A binder for this cyclase from Geodermatophilus sabuli has to cover a patch of helix, loop and strand where greasy side chains lie among charged ones and backbone polar groups. The chemical problem is to shield the greasy parts from water without burying a polar group that has no partner. Nothing here was measured: every structure and every effect on binding was predicted.

Target sequence: MVYLVSIFPVPDYDLWQTELARGTERRRRHGVTRHWVYRGSDDPNEVMMVMELASLEDAKAFLASPEAGTRAWMDRIGMEIYPTFFVGERIEEADYEDTHDPAQRA

Starting binder, an 80-residue minibinder: SRLEELAERFREEFSKGESDYAKLESLAEEIIEELGEVFPDDPAGRERALEWMRRAARSGSSGALNAYVQFRDYLYEVLQ

Structure prediction before any mutation:
Amino acid sequence: MVYLVSIFPVPDYDLWQTELARGTERRRRHGVTRHWVYRGSDDPNEVMMVMELASLEDAKAFLASPEAGTRAWMDRIGMEIYPTFFVGERIEEADYEDTHDPAQRA
Amino acid sequence: SRLEELAERFREEFSKGESDYAKLESLAEEIIEELGEVFPDDPAGRERALEWMRRAARSGSSGALNAYVQFRDYLYEVLQ
């Protein structure tokens, strides 16, 4: 699994949410299986989106897709700044929750 | 157009899991030459596009994705 991360300012979050919903089938066609959306703690109009795809090839094809350019999407929602992208595999995952009580640790 | 054909060939090679970076760099040079013939009045724009294309061709990384997206959108604007 590969994770395509994008970080970008959205001037109008509700409009962005509407445009995100319109893109659901395109994401499915390119092999997106899940996504997560995070809003900035200091600025809720700074967004991080994470998409799960099967491969690097799928992530590249999604961004290179001719049916929906980043510029056209940005124009529809009023964005002026291109997203920052990262793509990679999840190599490690750790749970820091303490689910053990003291009696169980012995 | 020739520019559209070159851009599509670049997109196809870039989208592979293991891209041929020598081919991408050759295509980038052809695209920039074609831009100079079709839009001779934007030398600064061609220089930016060349840098984006070279970065995309060589990086194979998250930075290459950012460079490719900006290059593609530049081409879309000039082809209108």
């Amino acid at each position: 699994m590969v994770y395509l991360v994008s970080i970008f300012p959205v001037p109008d979050y509700d409009l962005w949410q509407t445009e995100l919903a319109r893109g659901t089938e395109r994401r499915r066609r390119h092999g997106v299986t899940r996504h997560w959306v995070y809003r900035g703690s200091d600025d809720p109009n700074e967004v991080m989106m994470v998409m799960e795809l099967a491969s690097l090839e799928d992530a590249k094809a999604f961004l290179a897709s001719p049916e929906a350019g980043t510029r056209a999407w940005m124009d529809r929602i009023g964005m002026e700044i291109y997203p920052t992208f990262f793509v990679g595999e999840r190599i490690e995952e750790a749970d820091y929750e303490d689910t053990h009580d003291p009696a169980q640790r012995a | 157009s020739r520019l559209e054909e070159l851009a599509e060939r670049f997109r196809e090679e870039f989208s592979k899991g293991e891209s041929d970076y020598a081919k991408l760099e050759s295509l980038a040079e052809e695209i920039i030459e074609e831009l100079g013939e079709v839009f001779p009045d934007d030398p600064a724009g061609r220089e930016r596009a060349l840098e984006w294309m070279r970065r995309a061709a060589r990086s194979g990384s998250s930075g290459a994705l950012n460079a490719y997206v900006q290059f593609r959108d530049y081409l879309y604007e000039v082809l209108q």

The starting design met the target through helix 1, the following loop and helix 4. Each mutant was compared with the parent sequence, meaning the best design up to that point. All changes were in the binder, and target residues are labelled as such.

The first mutant changed glutamate 4 to alanine and arginine 72 to leucine. Glu4 had no steady target contact, while Arg72, in helix 4, hydrogen-bonded to the backbone of target Leu63. Together the changes produced much tighter predicted binding, and this became the parent sequence. Ala4 stayed off the interface, and Leu72 lay against target Ala64. Val69 reached target Leu63, and Tyr76 gained target Pro66 and a hydrogen bond to the target's Ala64 backbone, although Ser62, Leu65 and Tyr68 lost contacts. Removing a charge from this nonpolar spot may have let helix 4 settle differently, but neither change was tested alone.

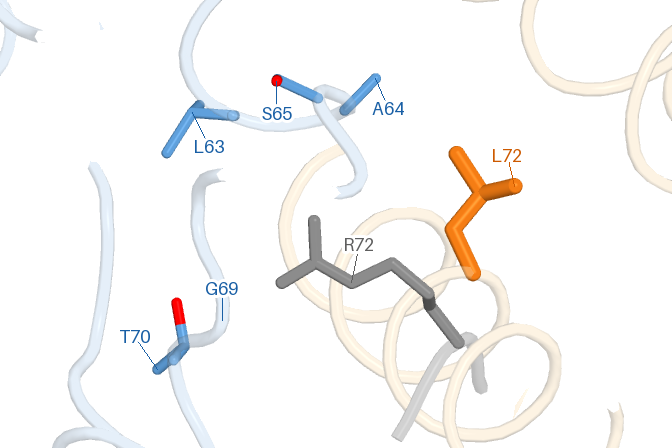
Arginine 72 to leucine near target Leu63 and Ala64, with the old side chain gray, the new one orange and target residues blue. In every panel, a dashed line is a polar contact in that particular model; the text counts only contacts that most of the models share.

Next came glycine 17 to phenylalanine and tyrosine 76 to tryptophan. Gly17, in the loop, only grazed target Leu56, Glu57 and Lys60, and Tyr76 held target Ala64 and Pro66. Swapping these in left an equally good predicted binder, so the parent stayed. Phe17 rested on target Leu56 and Glu57, and Trp76 reproduced the tyrosine's contacts. The extra ring surface apparently bought nothing overall.

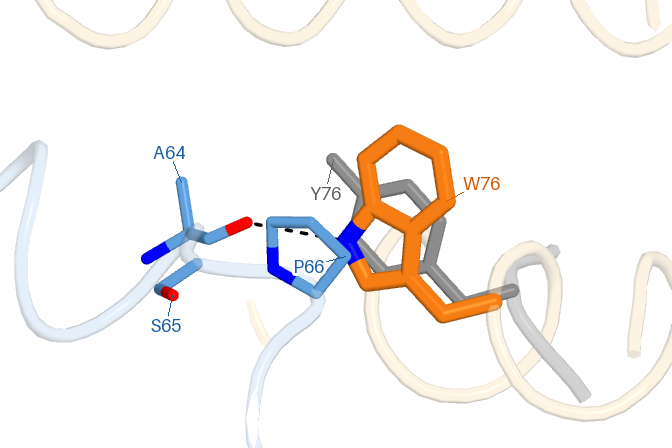
Tyrosine 76 to tryptophan beside target Ala64, Ser65 and Pro66.

Another mutant combined phenylalanine 14 to tryptophan, lysine 16 to phenylalanine and serine 19 to threonine. Phe14, in helix 1, lay on target Lys60 and Ala64, while the Lys16 backbone and Ser19 hydrogen-bonded to that lysine. The computed verdict was detrimental. Trp14 kept its packing and Phe16 found target Ala61, but the loop's hydrogen bonds to target Lys60 vanished, as did the one from Tyr76. Stripping polar partners from the lysine was a plausible cost.

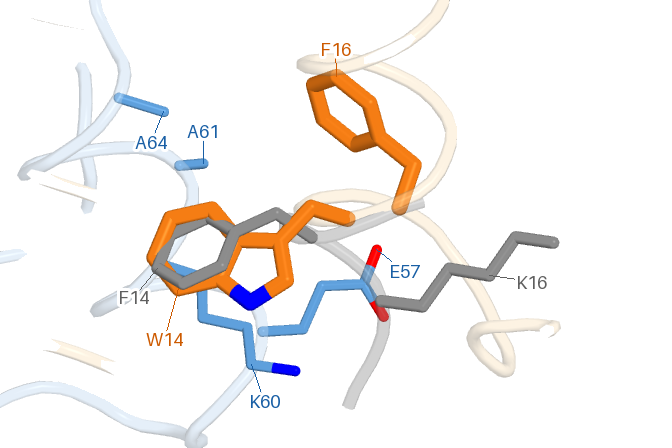
Phenylalanine 14 to tryptophan and lysine 16 to phenylalanine near target Lys60, Ala61 and Ala64.

Serine 15 to isoleucine was paired with tyrosine 76 to histidine. Ser15 touched target Ala61, and Tyr76 still engaged target Pro66 and the Ala64 backbone. Given these changes, the binder was predicted to bind better, and both were carried forward. Ile15 covered target Lys60 as well as Ala61, and the Phe14 backbone gained a hydrogen bond to that lysine. His76 stayed on the proline without the tyrosine's hydrogen bond, and Val69 left target Phe85. Isoleucine may have suited the greasy stem of the lysine, though the credit belonged to the pair.

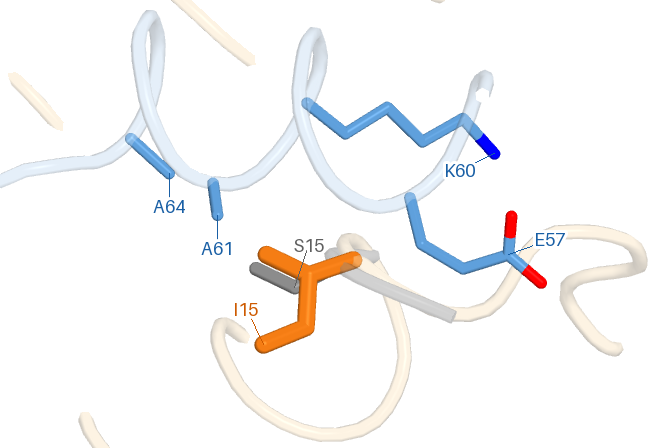
Serine 15 to isoleucine near target Lys60 and Ala61.

In helix 4, the next changes were serine 62 to threonine and asparagine 66 to aspartate. Ser62 merely brushed target Phe85, whereas Asn66 sat against target Thr84 and Phe85 and hydrogen-bonded to the latter's backbone. Against the parent, this mutant likely lost on binding. Thr62 had no steady contact and Asp66 hardly reached the target, although Leu65 and Val69 gained packing. Aspartate lacks the amide that can donate to a backbone carbonyl, which could explain the loss.

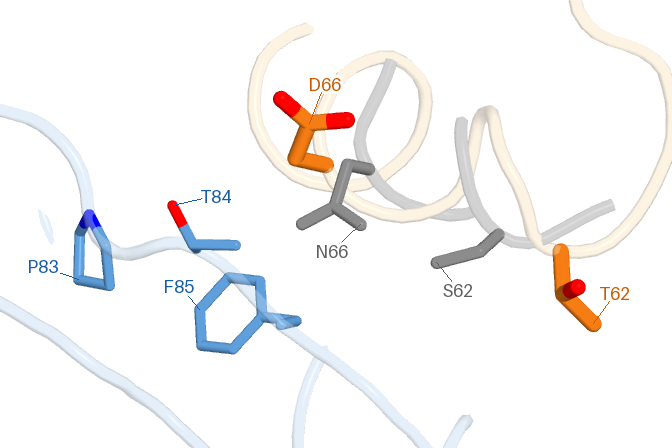
Asparagine 66 to aspartate and serine 62 to threonine near target Pro83, Thr84 and Phe85.

Phenylalanine 14 to histidine came with leucine 65 to methionine. Phe14 covered target Lys60 and Ala64, and Leu65 only skimmed target Leu63, Phe85 and Val87. When the pair was modelled, the complex was destabilized. His14 kept the backbone hydrogen bond but lost the packing, while Met65 reached target Lys60, Phe85 and Val87. A smaller, more polar ring at 14 may have cost more than methionine added.

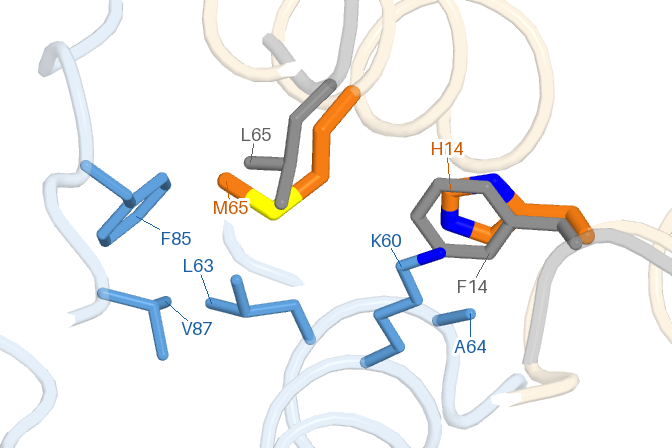
Leucine 65 to methionine and phenylalanine 14 to histidine among target Lys60, Leu63, Ala64, Phe85 and Val87.

Then came arginine 11 to methionine and aspartate 73 to glutamate. Arg11 leaned on target Ala64. Asp73, in helix 4, nestled against target Gly69 and Thr70, hydrogen-bonding to target Tyr82 and the backbone of target Thr70 and Arg71. The changes produced looser predicted binding. Met11 still touched the alanine and Glu73 kept the hydrogen bonds, so the contacts offered no clear explanation.

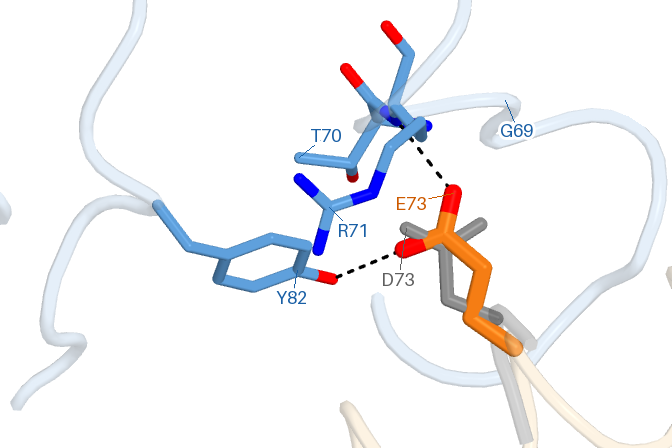
Aspartate 73 to glutamate beside target Thr70, Arg71 and Tyr82.

The following mutant carried phenylalanine 14 to glutamine, lysine 16 to leucine and aspartate 73 to glutamine. Phe14 and Lys16 held target Lys60, and Asp73 bonded to target Thr70, Arg71 and Tyr82. These swaps left a far weaker predicted binder. It could not be placed reliably on the target, so new contacts could not be read. Disturbing both ends of the interface at once may have been too much.

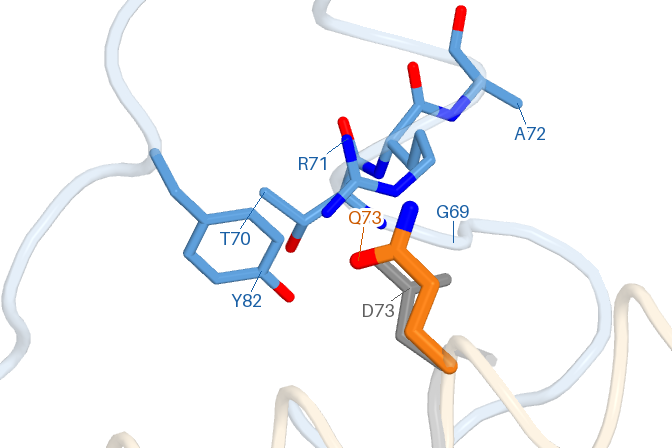
Aspartate 73 to glutamine, laid onto the earlier design's pose, near target Thr70, Arg71 and Tyr82.

Phenylalanine 14 to methionine, isoleucine 15 to proline and histidine 76 to asparagine went in together. The old residues covered target Lys60, Ala61, Ala64 and Pro66. The modelled effect was strongly detrimental. Pro15 kept its contacts and Arg11 gained a hydrogen bond to the target's Ala64 backbone, but Met14 and Ser19 lost their hydrogen bonds to target Lys60, and Asn76 scarcely met target Pro66. Proline lacks a backbone NH and may have distorted helix 1.

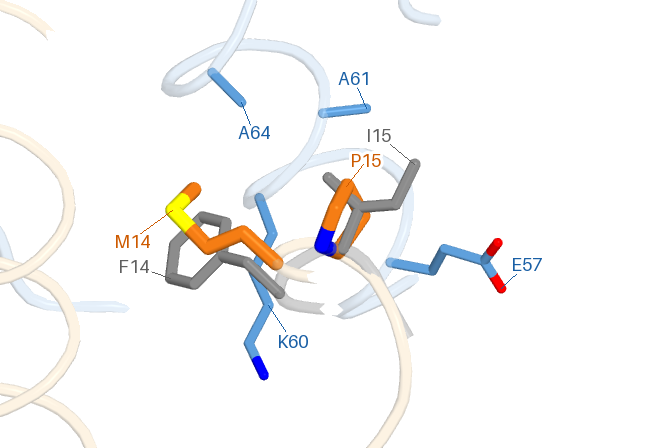
Isoleucine 15 to proline and phenylalanine 14 to methionine near target Lys60, Ala61 and Ala64.

Glycine 17 to arginine accompanied aspartate 73 to glycine. Gly17 made only glancing contact, while Asp73 was bonded into the target around Thr70. With these changes, the binder was expected to bind worse. Arg17 lay against target Glu57, but Gly73 had no steady contact. Deleting the carboxylate probably left the target's backbone NH groups without their partner.

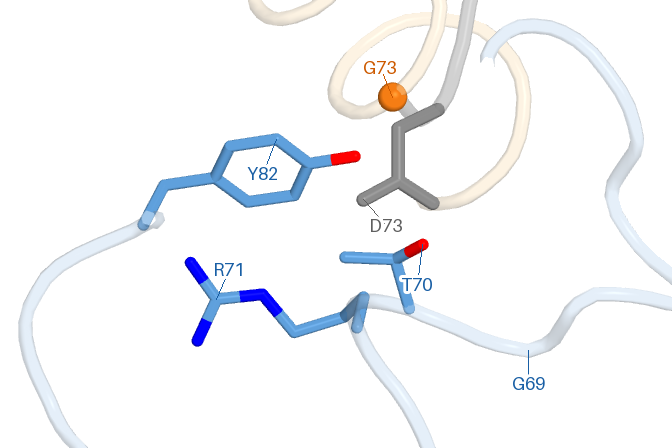
Aspartate 73 to glycine near target Thr70, Arg71 and Tyr82.

The next set was serine 19 to glutamine, glutamine 70 to lysine and glutamate 77 to tyrosine. Ser19 hydrogen-bonded to target Lys60, Gln70 rested on target Tyr82, and Glu77 grazed target Arg71. This mutant likely lost to the parent by a wide margin. Lys70 kept the tyrosine contact and Tyr77 lay on the arginine, but Gln19 lost the hydrogen bond. That loss may have mattered, as may adding positive charge and removing negative charge in the region facing target Arg71.

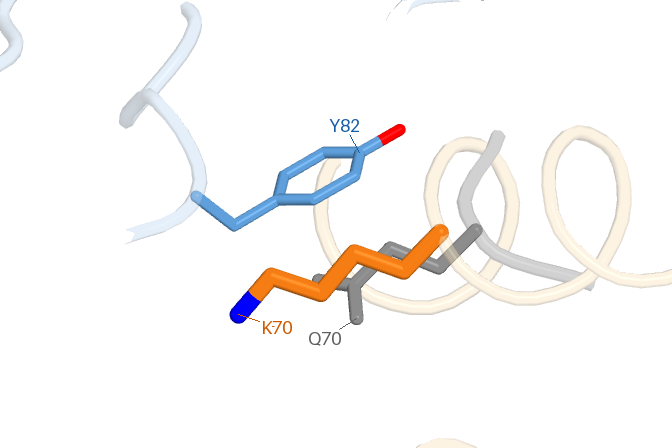
Glutamine 70 to lysine beside target Tyr82.

Glutamine 70 to lysine was also tried with histidine 76 to methionine. The old residues sat on target Tyr82 and Pro66, respectively. In the model, the complex was greatly destabilized. Both contacts survived, Leu65 and Val69 gained packing, and Ile15 slipped off target Ala61, which hardly explained so large a drop. Recurring in a second large loss, Lys70 became a suspect, though it was never isolated.

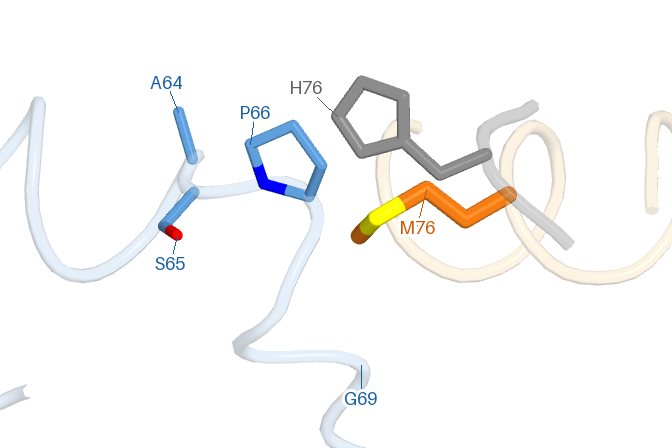
Histidine 76 to methionine near target Ala64, Ser65 and Pro66.

Leucine 65 to phenylalanine was combined with glutamate 77 to aspartate. Leu65 skimmed target Leu63, Phe85 and Val87, and Glu77 was just within reach of target Arg71. The pair produced equivalent predicted binding and was not kept. Phe65 settled on target Lys60, Leu63 and Val87, while Asp77 lost touch. As with methionine, fuller packing at 65 brought no net gain.

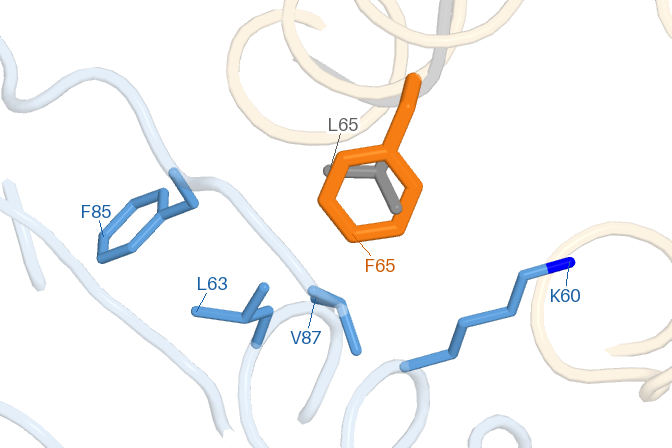
Leucine 65 to phenylalanine among target Lys60, Leu63, Phe85 and Val87.

Another mutant changed glycine 17 to alanine, tyrosine 21 to glutamine and valine 38 to arginine. Gly17 brushed target Leu56, Glu57 and Lys60, and the other two, in helix 2, had no steady target contact. Swapping them in gave a stronger predicted binder, which became the parent sequence. The contacts were essentially unchanged and did not explain the gain. Alanine may have stiffened the loop, or the polar replacements may have suited the binder's own surface.

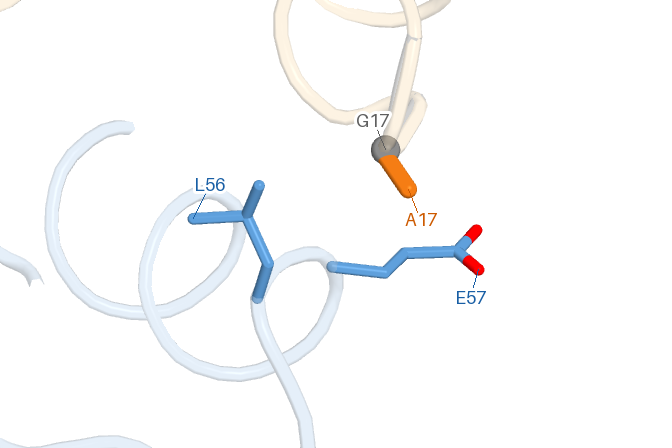
Glycine 17 to alanine near target Leu56 and Glu57.

Serine 19 to proline came next, with arginine 55 to glutamate and valine 78 to methionine. Only Ser19 had a steady contact, its hydrogen bond to target Lys60. The computed verdict was strongly detrimental. Pro19 could not make that bond, and Glu55 and Met78 remained off the interface. Despite new contacts from Ala17, Ser62 and Leu65, Phe14 left target Ala64 and Asp73 lost its bond to target Arg71. Proline may have reshaped the loop and shifted the whole fit.

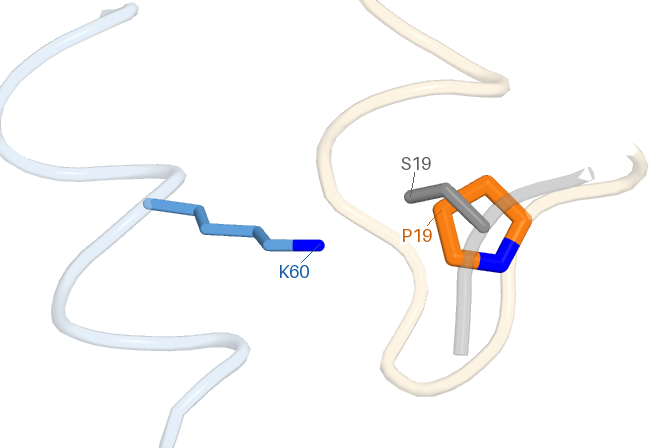
Serine 19 to proline beside target Lys60.

Lysine 23 to leucine and alanine 28 to glycine, both away from the target, joined histidine 76 to phenylalanine, where His76 lay on target Pro66. So changed, the binder was predicted to bind no differently, and the parent stayed. Phe76 took over the proline contact, and Arg11 reached it too. Flat rings often stack well on proline, which may explain why several were tolerated here.

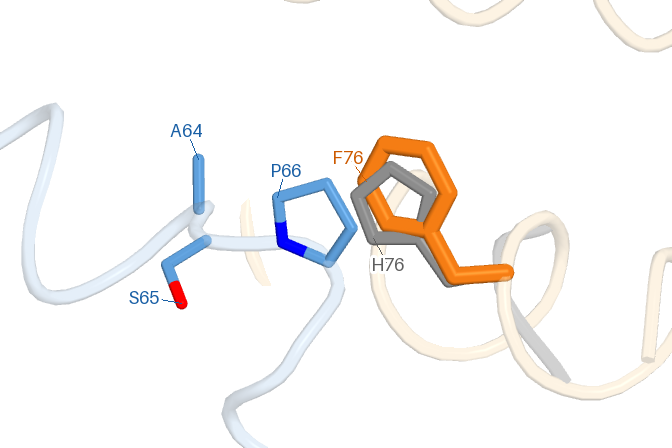
Histidine 76 to phenylalanine near target Ala64, Ser65 and Pro66.

Alanine 17 to methionine was paired with histidine 76 to glutamine. Ala17 grazed target Leu56, Glu57 and Lys60, and His76 rested on target Pro66. Against the parent, the mutant likely lost on binding. Met17 made only light contact, while Gln76 kept the proline and added a hydrogen bond to the target's Ala64 backbone. The contacts did not account for the loss, but it fitted a preference for a ring at 76.

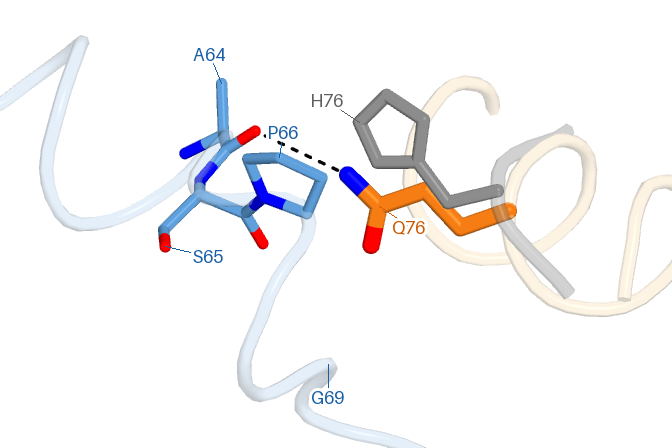
Histidine 76 to glutamine near target Ala64 and Pro66.

Glutamate 37 to isoleucine, arginine 55 to glutamate and serine 62 to threonine were also combined. Glu37 and Arg55 had no steady target contact, and Ser62 brushed target Phe85. When these were modelled, the complex was essentially unaffected. Thr62 grazed target Phe85 and Phe86, and Ala17 gained packing and a backbone hydrogen bond at target Glu57. Since Thr62 and Glu55 were tolerated here, their earlier losses more likely came from the accompanying changes, such as Asp66 and Pro19.

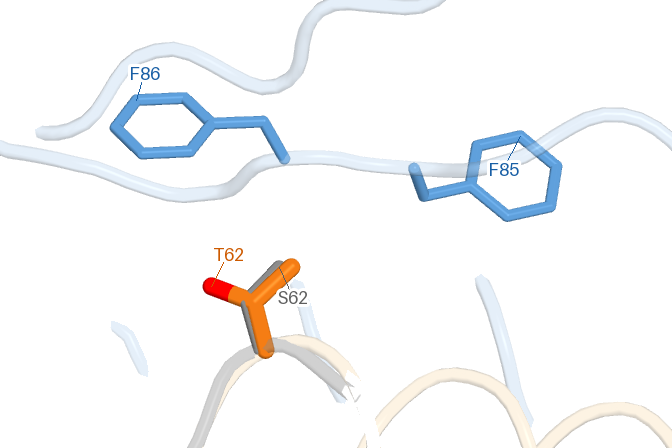
Serine 62 to threonine near target Phe85 and Phe86.

The best design overall was therefore the mutant that introduced Ala17, Gln21 and Arg38, on top of Ala4, Leu72, Ile15 and His76. It had a confidently modelled interface and was predicted to bind far better than the start.

Final sequence: SRLAELAERFREEFIKAESDQAKLESLAEEIIEELGERFPDDPAGRERALEWMRRAARSGSSGALNAYVQFLDYLHEVLQ

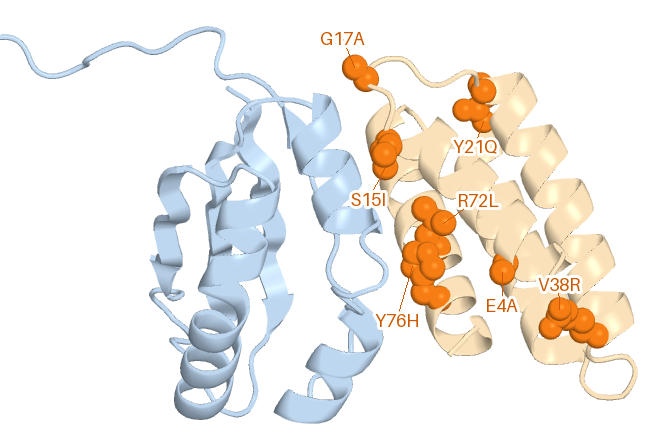
The final complex, with the target pale blue, the binder pale orange and side chains that differ from the start as orange spheres.

Because changes always came in groups, the preferences of single positions remained inferences. Around target Lys60, Ala61 and Ala64, the predictions favored nonpolar cover from Phe14 and Ile15, with Arg11 alongside, and hydrogen bonds to the lysine from Ser19 and the backbone at 14 and 16. Alanine sufficed at 17, where bulk brought no net gain.

Along helix 4, they favored a neutral amide at 66 for the target's Phe85 backbone, Val69 against target Leu63 and Phe85, and Gln70 on target Tyr82. They also favored a short carboxylate at 73 for target Thr70, Arg71 and Tyr82, and an aromatic ring at 76 on target Pro66. Leucine at 72 came with the large early gain, although it was not among the final steady contacts.

The predictions argued against proline at 15 or 19, lysine at 70 and aspartate at 66, and every mutant that replaced Phe14, Ser19 or Asp73 fared worse. They favored preserving the polar anchors over adding contact area, since extra packing repeatedly failed to make up for a lost hydrogen bond.